User: The target is the IclR-ED domain-containing protein from Cohnella rhizosphaerae.

Target sequence: MNGPGFVQFSTQIGQTQMLHNSGVGKALAAYMTDERLTHAIAMHGMPKTTEHTMTSASVFKAFLASVREKGYAIEDEEGEAGIRCIAAPIFDHSGKTAGAIGITALRSELPSISFDAFGKLLQEKASAISGKLGYSDERQERPR

Starting nanobody, numbered sequentially: EVQLVESGGGLVQAGGSLRLSCVASGIIDDVDIDAWYRQPPGNERDWVATIASDGTQYADSVKGRFTVSRDNAKNTLYLQMNSLEPEDTATYYCWDPFNNIWGQGTLVTVSS

Predicted structure:
């Protein structure tokens, strides 16, 4: 029970469980096609795990637009009370998501004002990993 | 084994300055020391500042008084603390979020 949490890696592509209430899930969901995302939501639902969990597909999809704009996702006590996560996507050479990297921490150790700083750090690290996978950031279109 | 080692803490009067440093020691190559935190006596650890490529963000309580800098060649993160106040009394920690490594802490005491 320590300082800001654990760096998490997810290398499972296409895993749909807990897309809406985890930082890594949100980072992956933001780059799914609408058809794939809609199917995943229909298959698994959006169960409420805390008072902050998003349970509306339309609200979640609107939130994912902000994830694409910023390049990182915030999960603010939506999976577990008192826990926050920030995550960024990792892309392979074809421009598809290969995974996500995230930080999970206690709410007190990851205050809202720090989100942008840690989000940008995660983007920088994720971009370095993506580059090792052959991803080029010269011209990138979000997959649809 | 990799350790982060903070130094530069000590006793200083209000209005004074201190400069902390945090350096990585050990075998791991890819250590990025990116953040400062502090833990006031009897309290939870609070975020102080995080350095990213496009600049540094600071907690409101230290903005304008504290400055972070990094020497990538020495793998060292610095915290320049000016205009210190008694409320800045805390153990200060640095953090490498990607390897999830914390320093041991350095105590800063600001007397009124």
């Amino acid at each position: 029970m320590n300082g800001p949490g654990f760096v998490q890696f997810s290398t499972q592509i296409g895993q749909t469980q807990m897309l809406h209430n985890s930082g890594v899930g949100k980072a992956l969901a933001a780059y799914m096609t609408d058809e794939r995302l809609t199917h995943a939501i229909a298959m698994h639902g959006m169960p409420k795990t805390t008072e902050h969990t998003m349970t509306s597909a339309s609200v979640f999809k609107a939130f994912l637009a902000s994830v694409r704009e910023k390049g990182y996702a915030i999960e603010d006590e939506e999976g577990e009370a008192g826990i926050r996560c920030i995550a960024a996507p990792i892309f392979d050479h074809s421009g598809k998501t290969a995974g996500a990297i995230g930080i999970t921490a206690l709410r007190s150790e990851l205050p809202s004002i720090s989100f942008d700083a840690f989000g940008k750090l995660l983007q920088e690290k994720a971009s370095a990993i993506s580059g090792k996978l052959g991803y080029s950031d010269e011209r990138q279109e979000r997959p649809r | 084994e990799v350790q982060l080692v903070e130094s530069g803490g000590g006793l200083v009067q209000a209005g004074g300055s201190l400069r902390l440093s945090c350096v990585a020691s050990g075998i791991i190559d890819d250590v990025d020391i990116d953040a400062w935190y502090r833990q006031p006596p009897g309290n939870e650890r609070d975020w102080v500042a995080t350095i990213a490529s496009d600049g540094t963000q600071y907690a409101d309580s230290v903005k304008g008084r504290f400055t972070v800098s990094r020497d990538n060649a020495k793998n060292t993160l610095y915290l320049q603390m000016n205009s210190l106040e008694p409320e800045d009394t805390a153990t200060y920690y640095c953090w490498d979020p990607f390897n999830n490594i914390w320093g041991q802490g350095t105590l800063v005491t600001v007397s009124s």

Advisor: Every structure and binding outcome discussed here is a computational prediction, not a measurement.

User: The first round is A52S/D54E, in CDR2. Ala52 grazes target Lys120, Leu121 and Glu124, and Asp54 forms a salt bridge with that lysine. What happens?

Advisor: The pair is predicted to be neutral, so the parent stays. Ser52 packs on target Leu121 while Glu54 loses the bridge, perhaps offsetting effects.

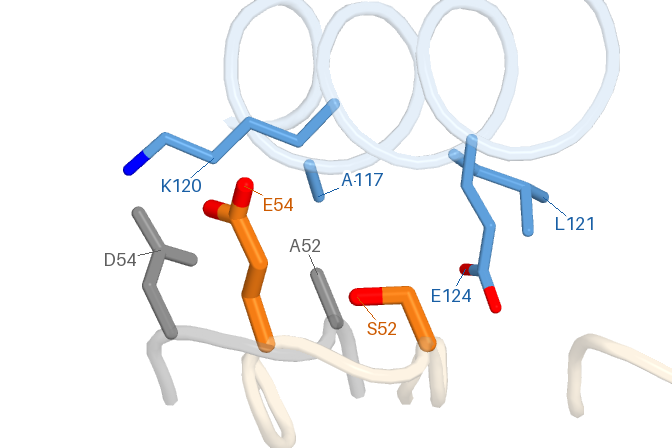
A52S/D54E near target Lys120, Leu121 and Glu124, with old side chains gray, new ones orange and target residues blue. Each close-up shows one of several predicted models, with close polar atoms joined by dashes; a bond that most other predictions lack is treated as absent in the text.

User: And D32E/Q57F? Asp32 in CDR1 barely reaches target Lys125. Gln57 in CDR2 hydrogen-bonds to target Asp116 and packs against it and Ala117.

Advisor: Computed binding goes up, making this the parent. Glu32 forms a salt bridge with target Lys125, and Phe57 lies against target Ala117 and Lys120, although Asp54 loses its bridge. Longer acidic reach, added nonpolar contact or both could be responsible.

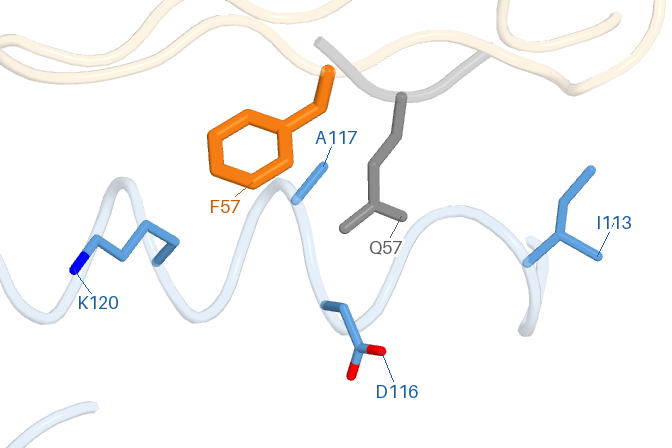
Q57F beside target Asp116, Ala117 and Lys120.

User: What about T50N/A52M/S53K? Thr50 rests on target Ala117 and Phe118, Ala52 on target Leu121, and Ser53 hydrogen-bonds to target Glu124.

Advisor: The predicted effect is strongly negative. Asn50 keeps its contacts and Met52 adds some, but Lys53 only packs on target Glu124, and the binder's Ala35 leaves target Phe118. The lost hydrogen bonding may contribute.

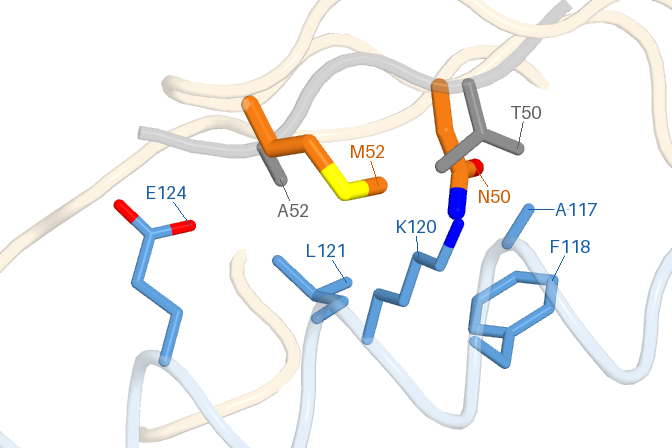
T50N/A52M with target Ala117, Phe118, Lys120 and Leu121.

User: Next is F98I/N100W, in CDR3. Phe98 packs against target Ile101, Leu121, Leu122 and Lys125, while Asn100 brushes target Gly3 and Pro4.

Advisor: This is predicted to be very damaging. No reliable binding pose emerges, so contacts cannot tell us which change is responsible.

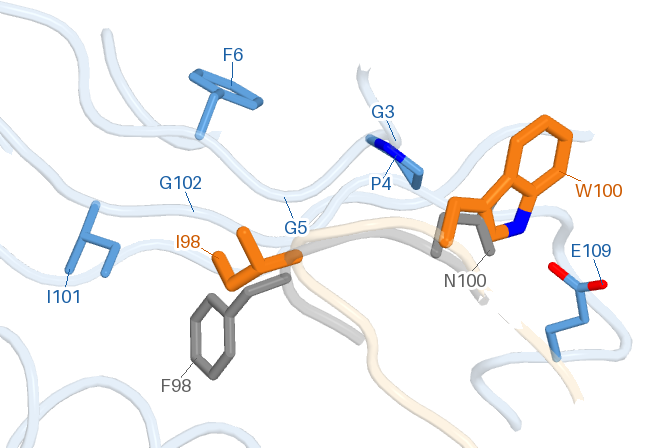
F98I/N100W overlaid on the parent's pose, near target Gly3, Pro4 and Ile101.

User: How does F98M fare, replacing that same ring alone?

Advisor: It is predicted to be tolerated, with no gain to carry forward. Met98 touches target Phe9, Ile101 and Lys125, and the binder's Asp34 gains a salt bridge to that lysine. An aromatic ring seems dispensable here.

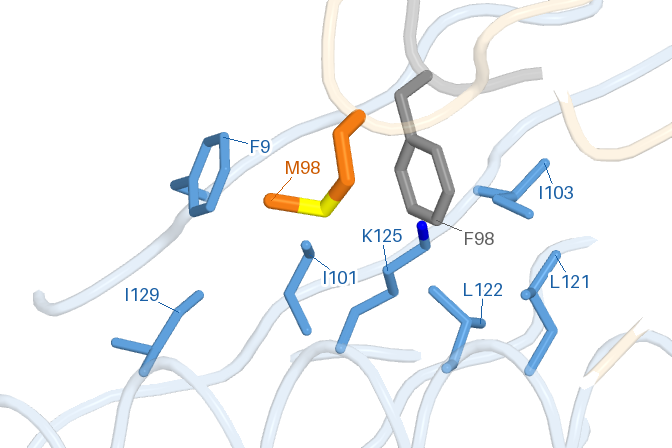
F98M among target Phe9, Ile101, Leu121 and Lys125.

User: And I51L/F57R/F98W? Ile51 skims target Leu121, Phe57 covers target Ala117 and Lys120, and Phe98 occupies its largely hydrophobic patch.

Advisor: Computed binding goes down sharply, leaving no trustworthy pose. Arg57 might repel target Lys120, or Trp98 might be too bulky, but neither is tested alone.

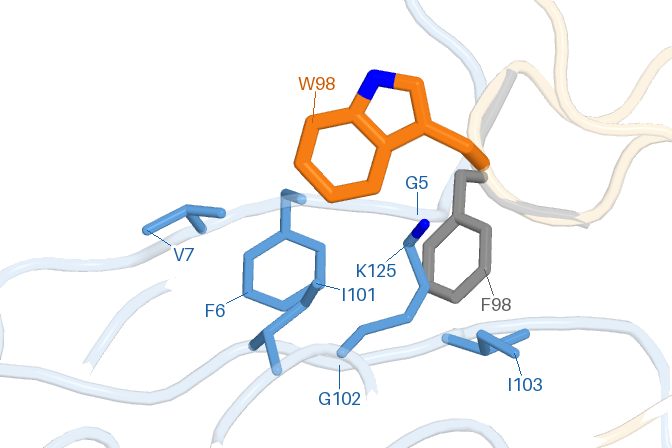
F98W overlaid on the parent's pose, near target Ile101, Ile103 and Lys125.

User: What of D54Y/F98L? Asp54 now sits near the like-charged target Glu124, and Phe98 is as before.

Advisor: The combination is predicted to be deleterious. Tyr54 hydrogen-bonds to the target backbone at Ala117 and Leu121, but Leu98 retains only target Lys125, and the binder's Pro97 leaves target Ile103. Uncovering the hydrophobic patch may outweigh the new bonds.

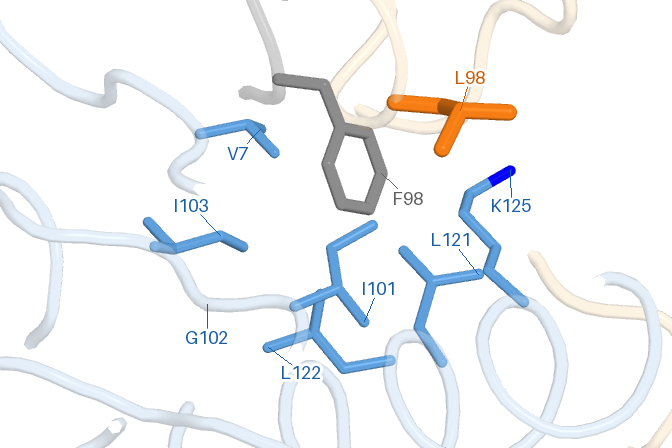
F98L near target Ile101, Leu121, Leu122 and Lys125.

User: Then D34Y/A52I, where both old residues lean on target Leu121?

Advisor: The predicted effect is heavily negative, and the model cannot place the binder confidently. Enlarging both side chains may crowd that leucine.

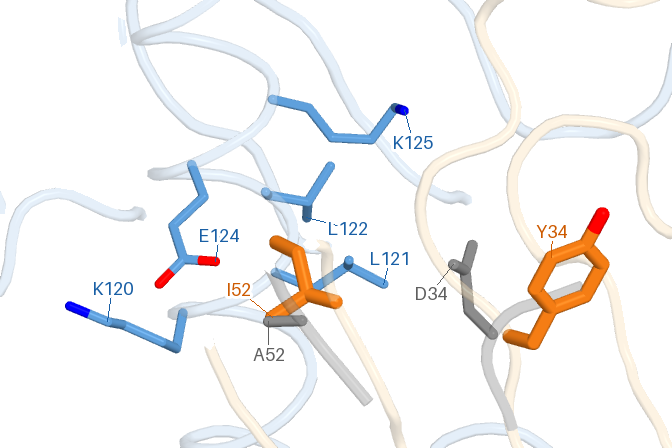
D34Y/A52I overlaid on the parent's pose, around target Leu121, Glu124 and Lys125.

User: How about F57L/F98G, replacing the rings on target Ala117 and on the patch around target Leu122?

Advisor: These changes are predicted to be severely damaging, with no dependable pose. Glycine offers no side chain and loosens the loop, a plausible cause, though Leu57 may share the blame.

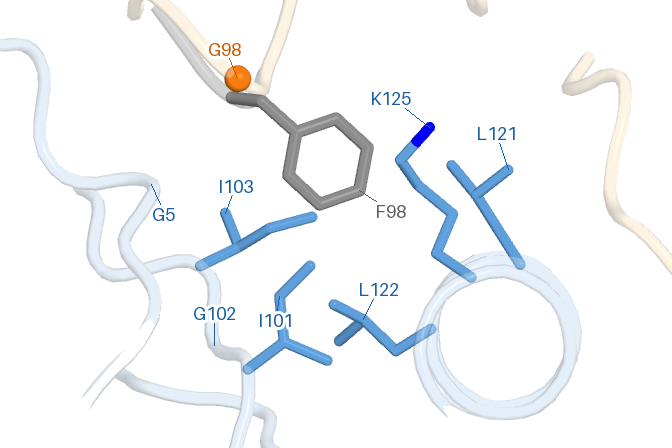
F98G overlaid on the parent's pose, near target Ile101, Leu121 and Leu122.

User: And G55K? Gly55, in CDR2, has no consistent contact with the target.

Advisor: It is predicted to be beneficial and becomes the parent. Lys55 only grazes target Glu124, but the binder's Asp54 no longer sits close to that glutamate. The likely benefit is a better local charge balance.

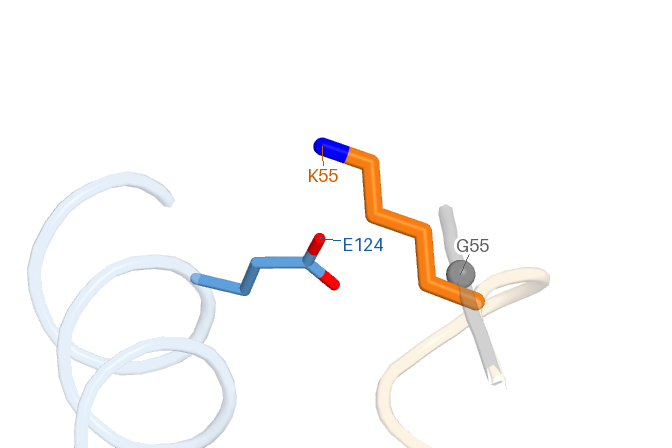
G55K with target Glu124.

User: What about A35S/S53N/F57M? Ala35 touches target Phe118, Ser53 makes a backbone hydrogen bond to target Glu124, and Phe57 covers target Ala117 and Lys120.

Advisor: Computed binding goes far down. Without a credible pose, the cause remains unresolved.

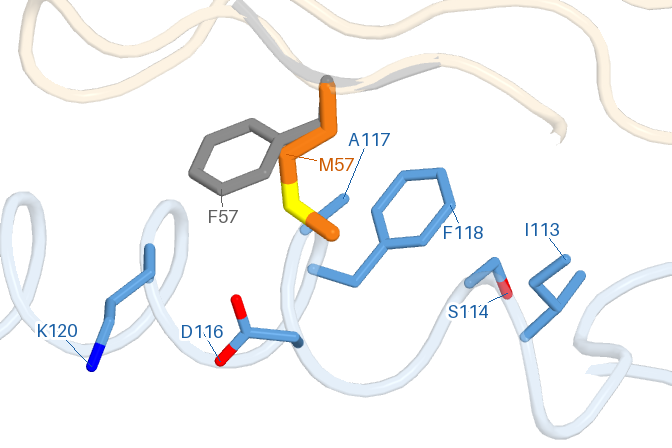
F57M overlaid on the parent's pose, beside target Asp116, Ala117 and Lys120.

User: And F98V/N99Y/N100V? Phe98 now also reaches target Ile103, Asn99 has no lasting contact, and Asn100 rests on target Pro4.

Advisor: The set is predicted to be highly deleterious, and its pose is uncertain. Two beta-branched valines could distort CDR3, but that is conjecture.

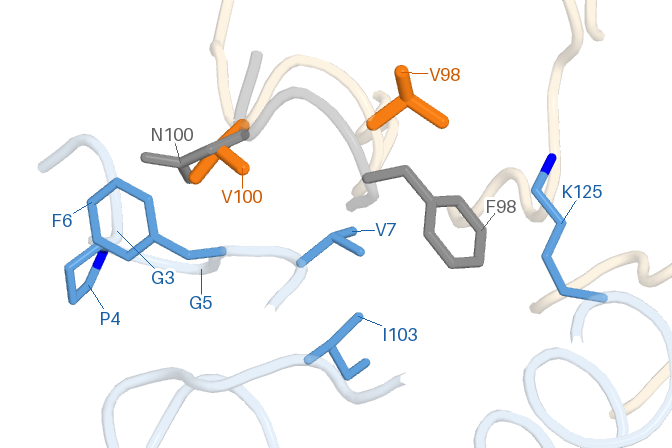
F98V/N100V overlaid on the parent's pose, near target Pro4, Ile103 and Lys125.

User: Next comes A52Y/F57K. Ala52 contacts target Leu121, and Phe57 target Ala117 and Lys120.

Advisor: Here the predicted effect is strongly negative, with no convincing placement. Tyrosine may be too large, or the new lysine may repel target Lys120.

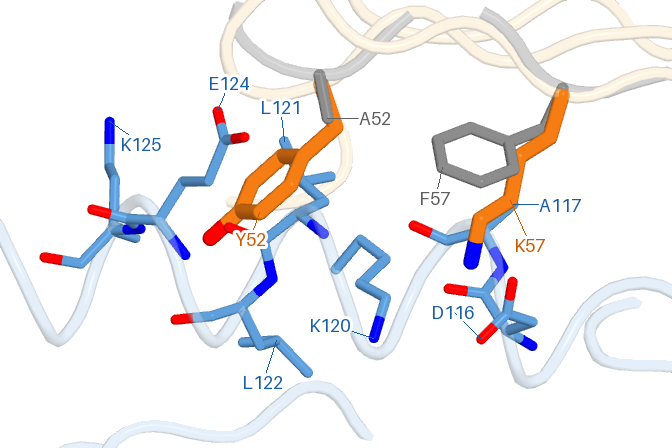
A52Y/F57K overlaid on the parent's pose, by target Ala117, Lys120 and Leu121.

User: What does S53R do alone, given Ser53's backbone hydrogen bond to target Glu124?

Advisor: It is predicted to be damaging. Arg53 forms a salt bridge with target Glu124, but the backbone bond disappears. Serine's close fit seems worth more than an opposite charge.

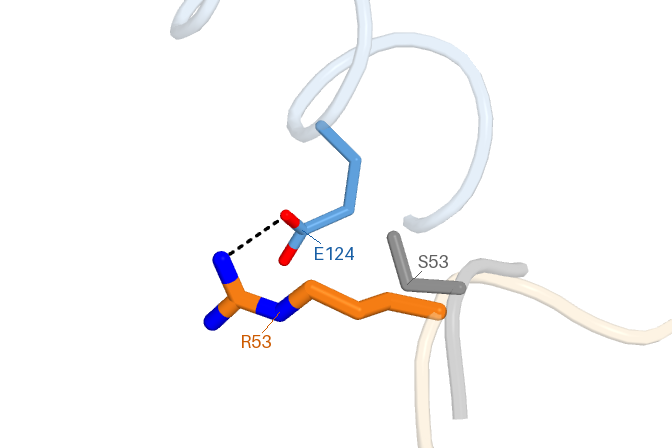
S53R beside target Glu124.

User: And A52V/P97L/F98L? Ala52 touches target Leu121, Pro97 touches target Ile103, and Phe98 spans target Ile101, Ile103, Leu121, Leu122 and Lys125.

Advisor: Together they are predicted to be advantageous and are kept. Val52 packs on target Lys120, Leu121 and Glu124. Leu98 again holds only target Lys125, but now Leu97 covers target Ile103, Leu121 and Leu122, which may explain the contrast with D54Y/F98L. The binder's Asp30 and Asp34 also gain salt bridges to target Lys132 and Lys125, respectively. No single change can be credited.

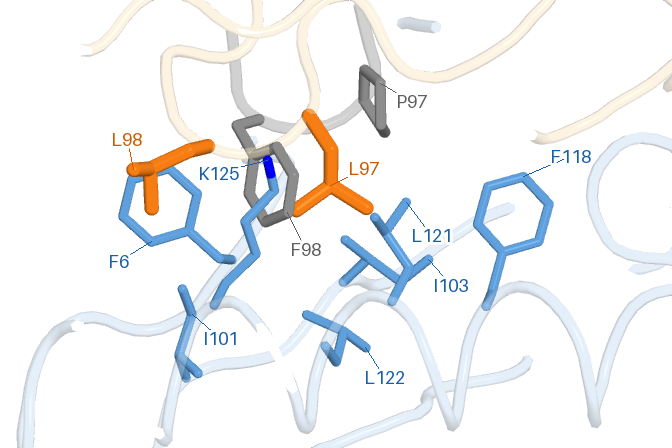
P97L/F98L among target Ile103, Leu121, Leu122 and Lys125.

User: Which design is best overall, and what does this target want?

Advisor: The best carries D32E/A52V/G55K/Q57F/P97L/F98L, with a confidently modelled interface and predicted binding far above the start.

Final sequence: EVQLVESGGGLVQAGGSLRLSCVASGIIDDVEIDAWYRQPPGNERDWVATIVSDKTFYADSVKGRFTVSRDNAKNTLYLQMNSLEPEDTATYYCWDLLNNIWGQGTLVTVSS

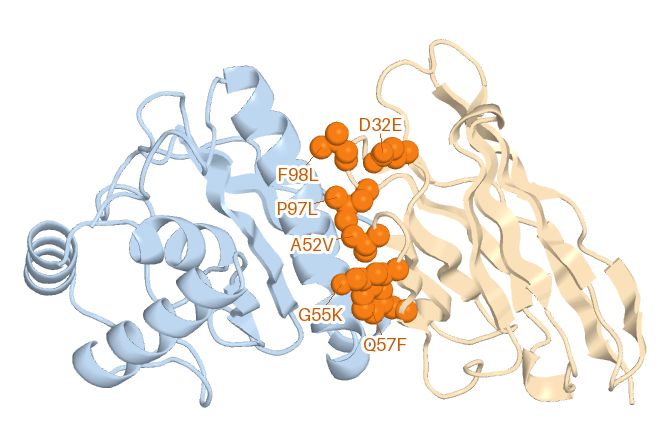
The final complex, target pale blue and binder pale orange, with side chains that differ from the start as orange spheres.

The predictions favor nonpolar cover for target Ile103, Phe118, Leu121 and Leu122, supplied by the binder's Ala35, Tyr37, Trp47, Val52, Trp95 and Leu97, with Phe57 on target Ala117. Binder position 98 accepts phenylalanine or methionine, and leucine does well in the design with Leu97.

Around that core, they favor acidic residues at binder positions 30, 32 and 34 facing target Lys125 and Lys132. Near target Glu124, they favor a small hydrogen-bonding serine at binder position 53 and lysine at 55.

They disfavor long basic residues at 53 and, less certainly because those changes come in groups, anything larger than valine at 52, replacing Phe57, or shrinking Phe98 without other cover for the hydrophobic patch.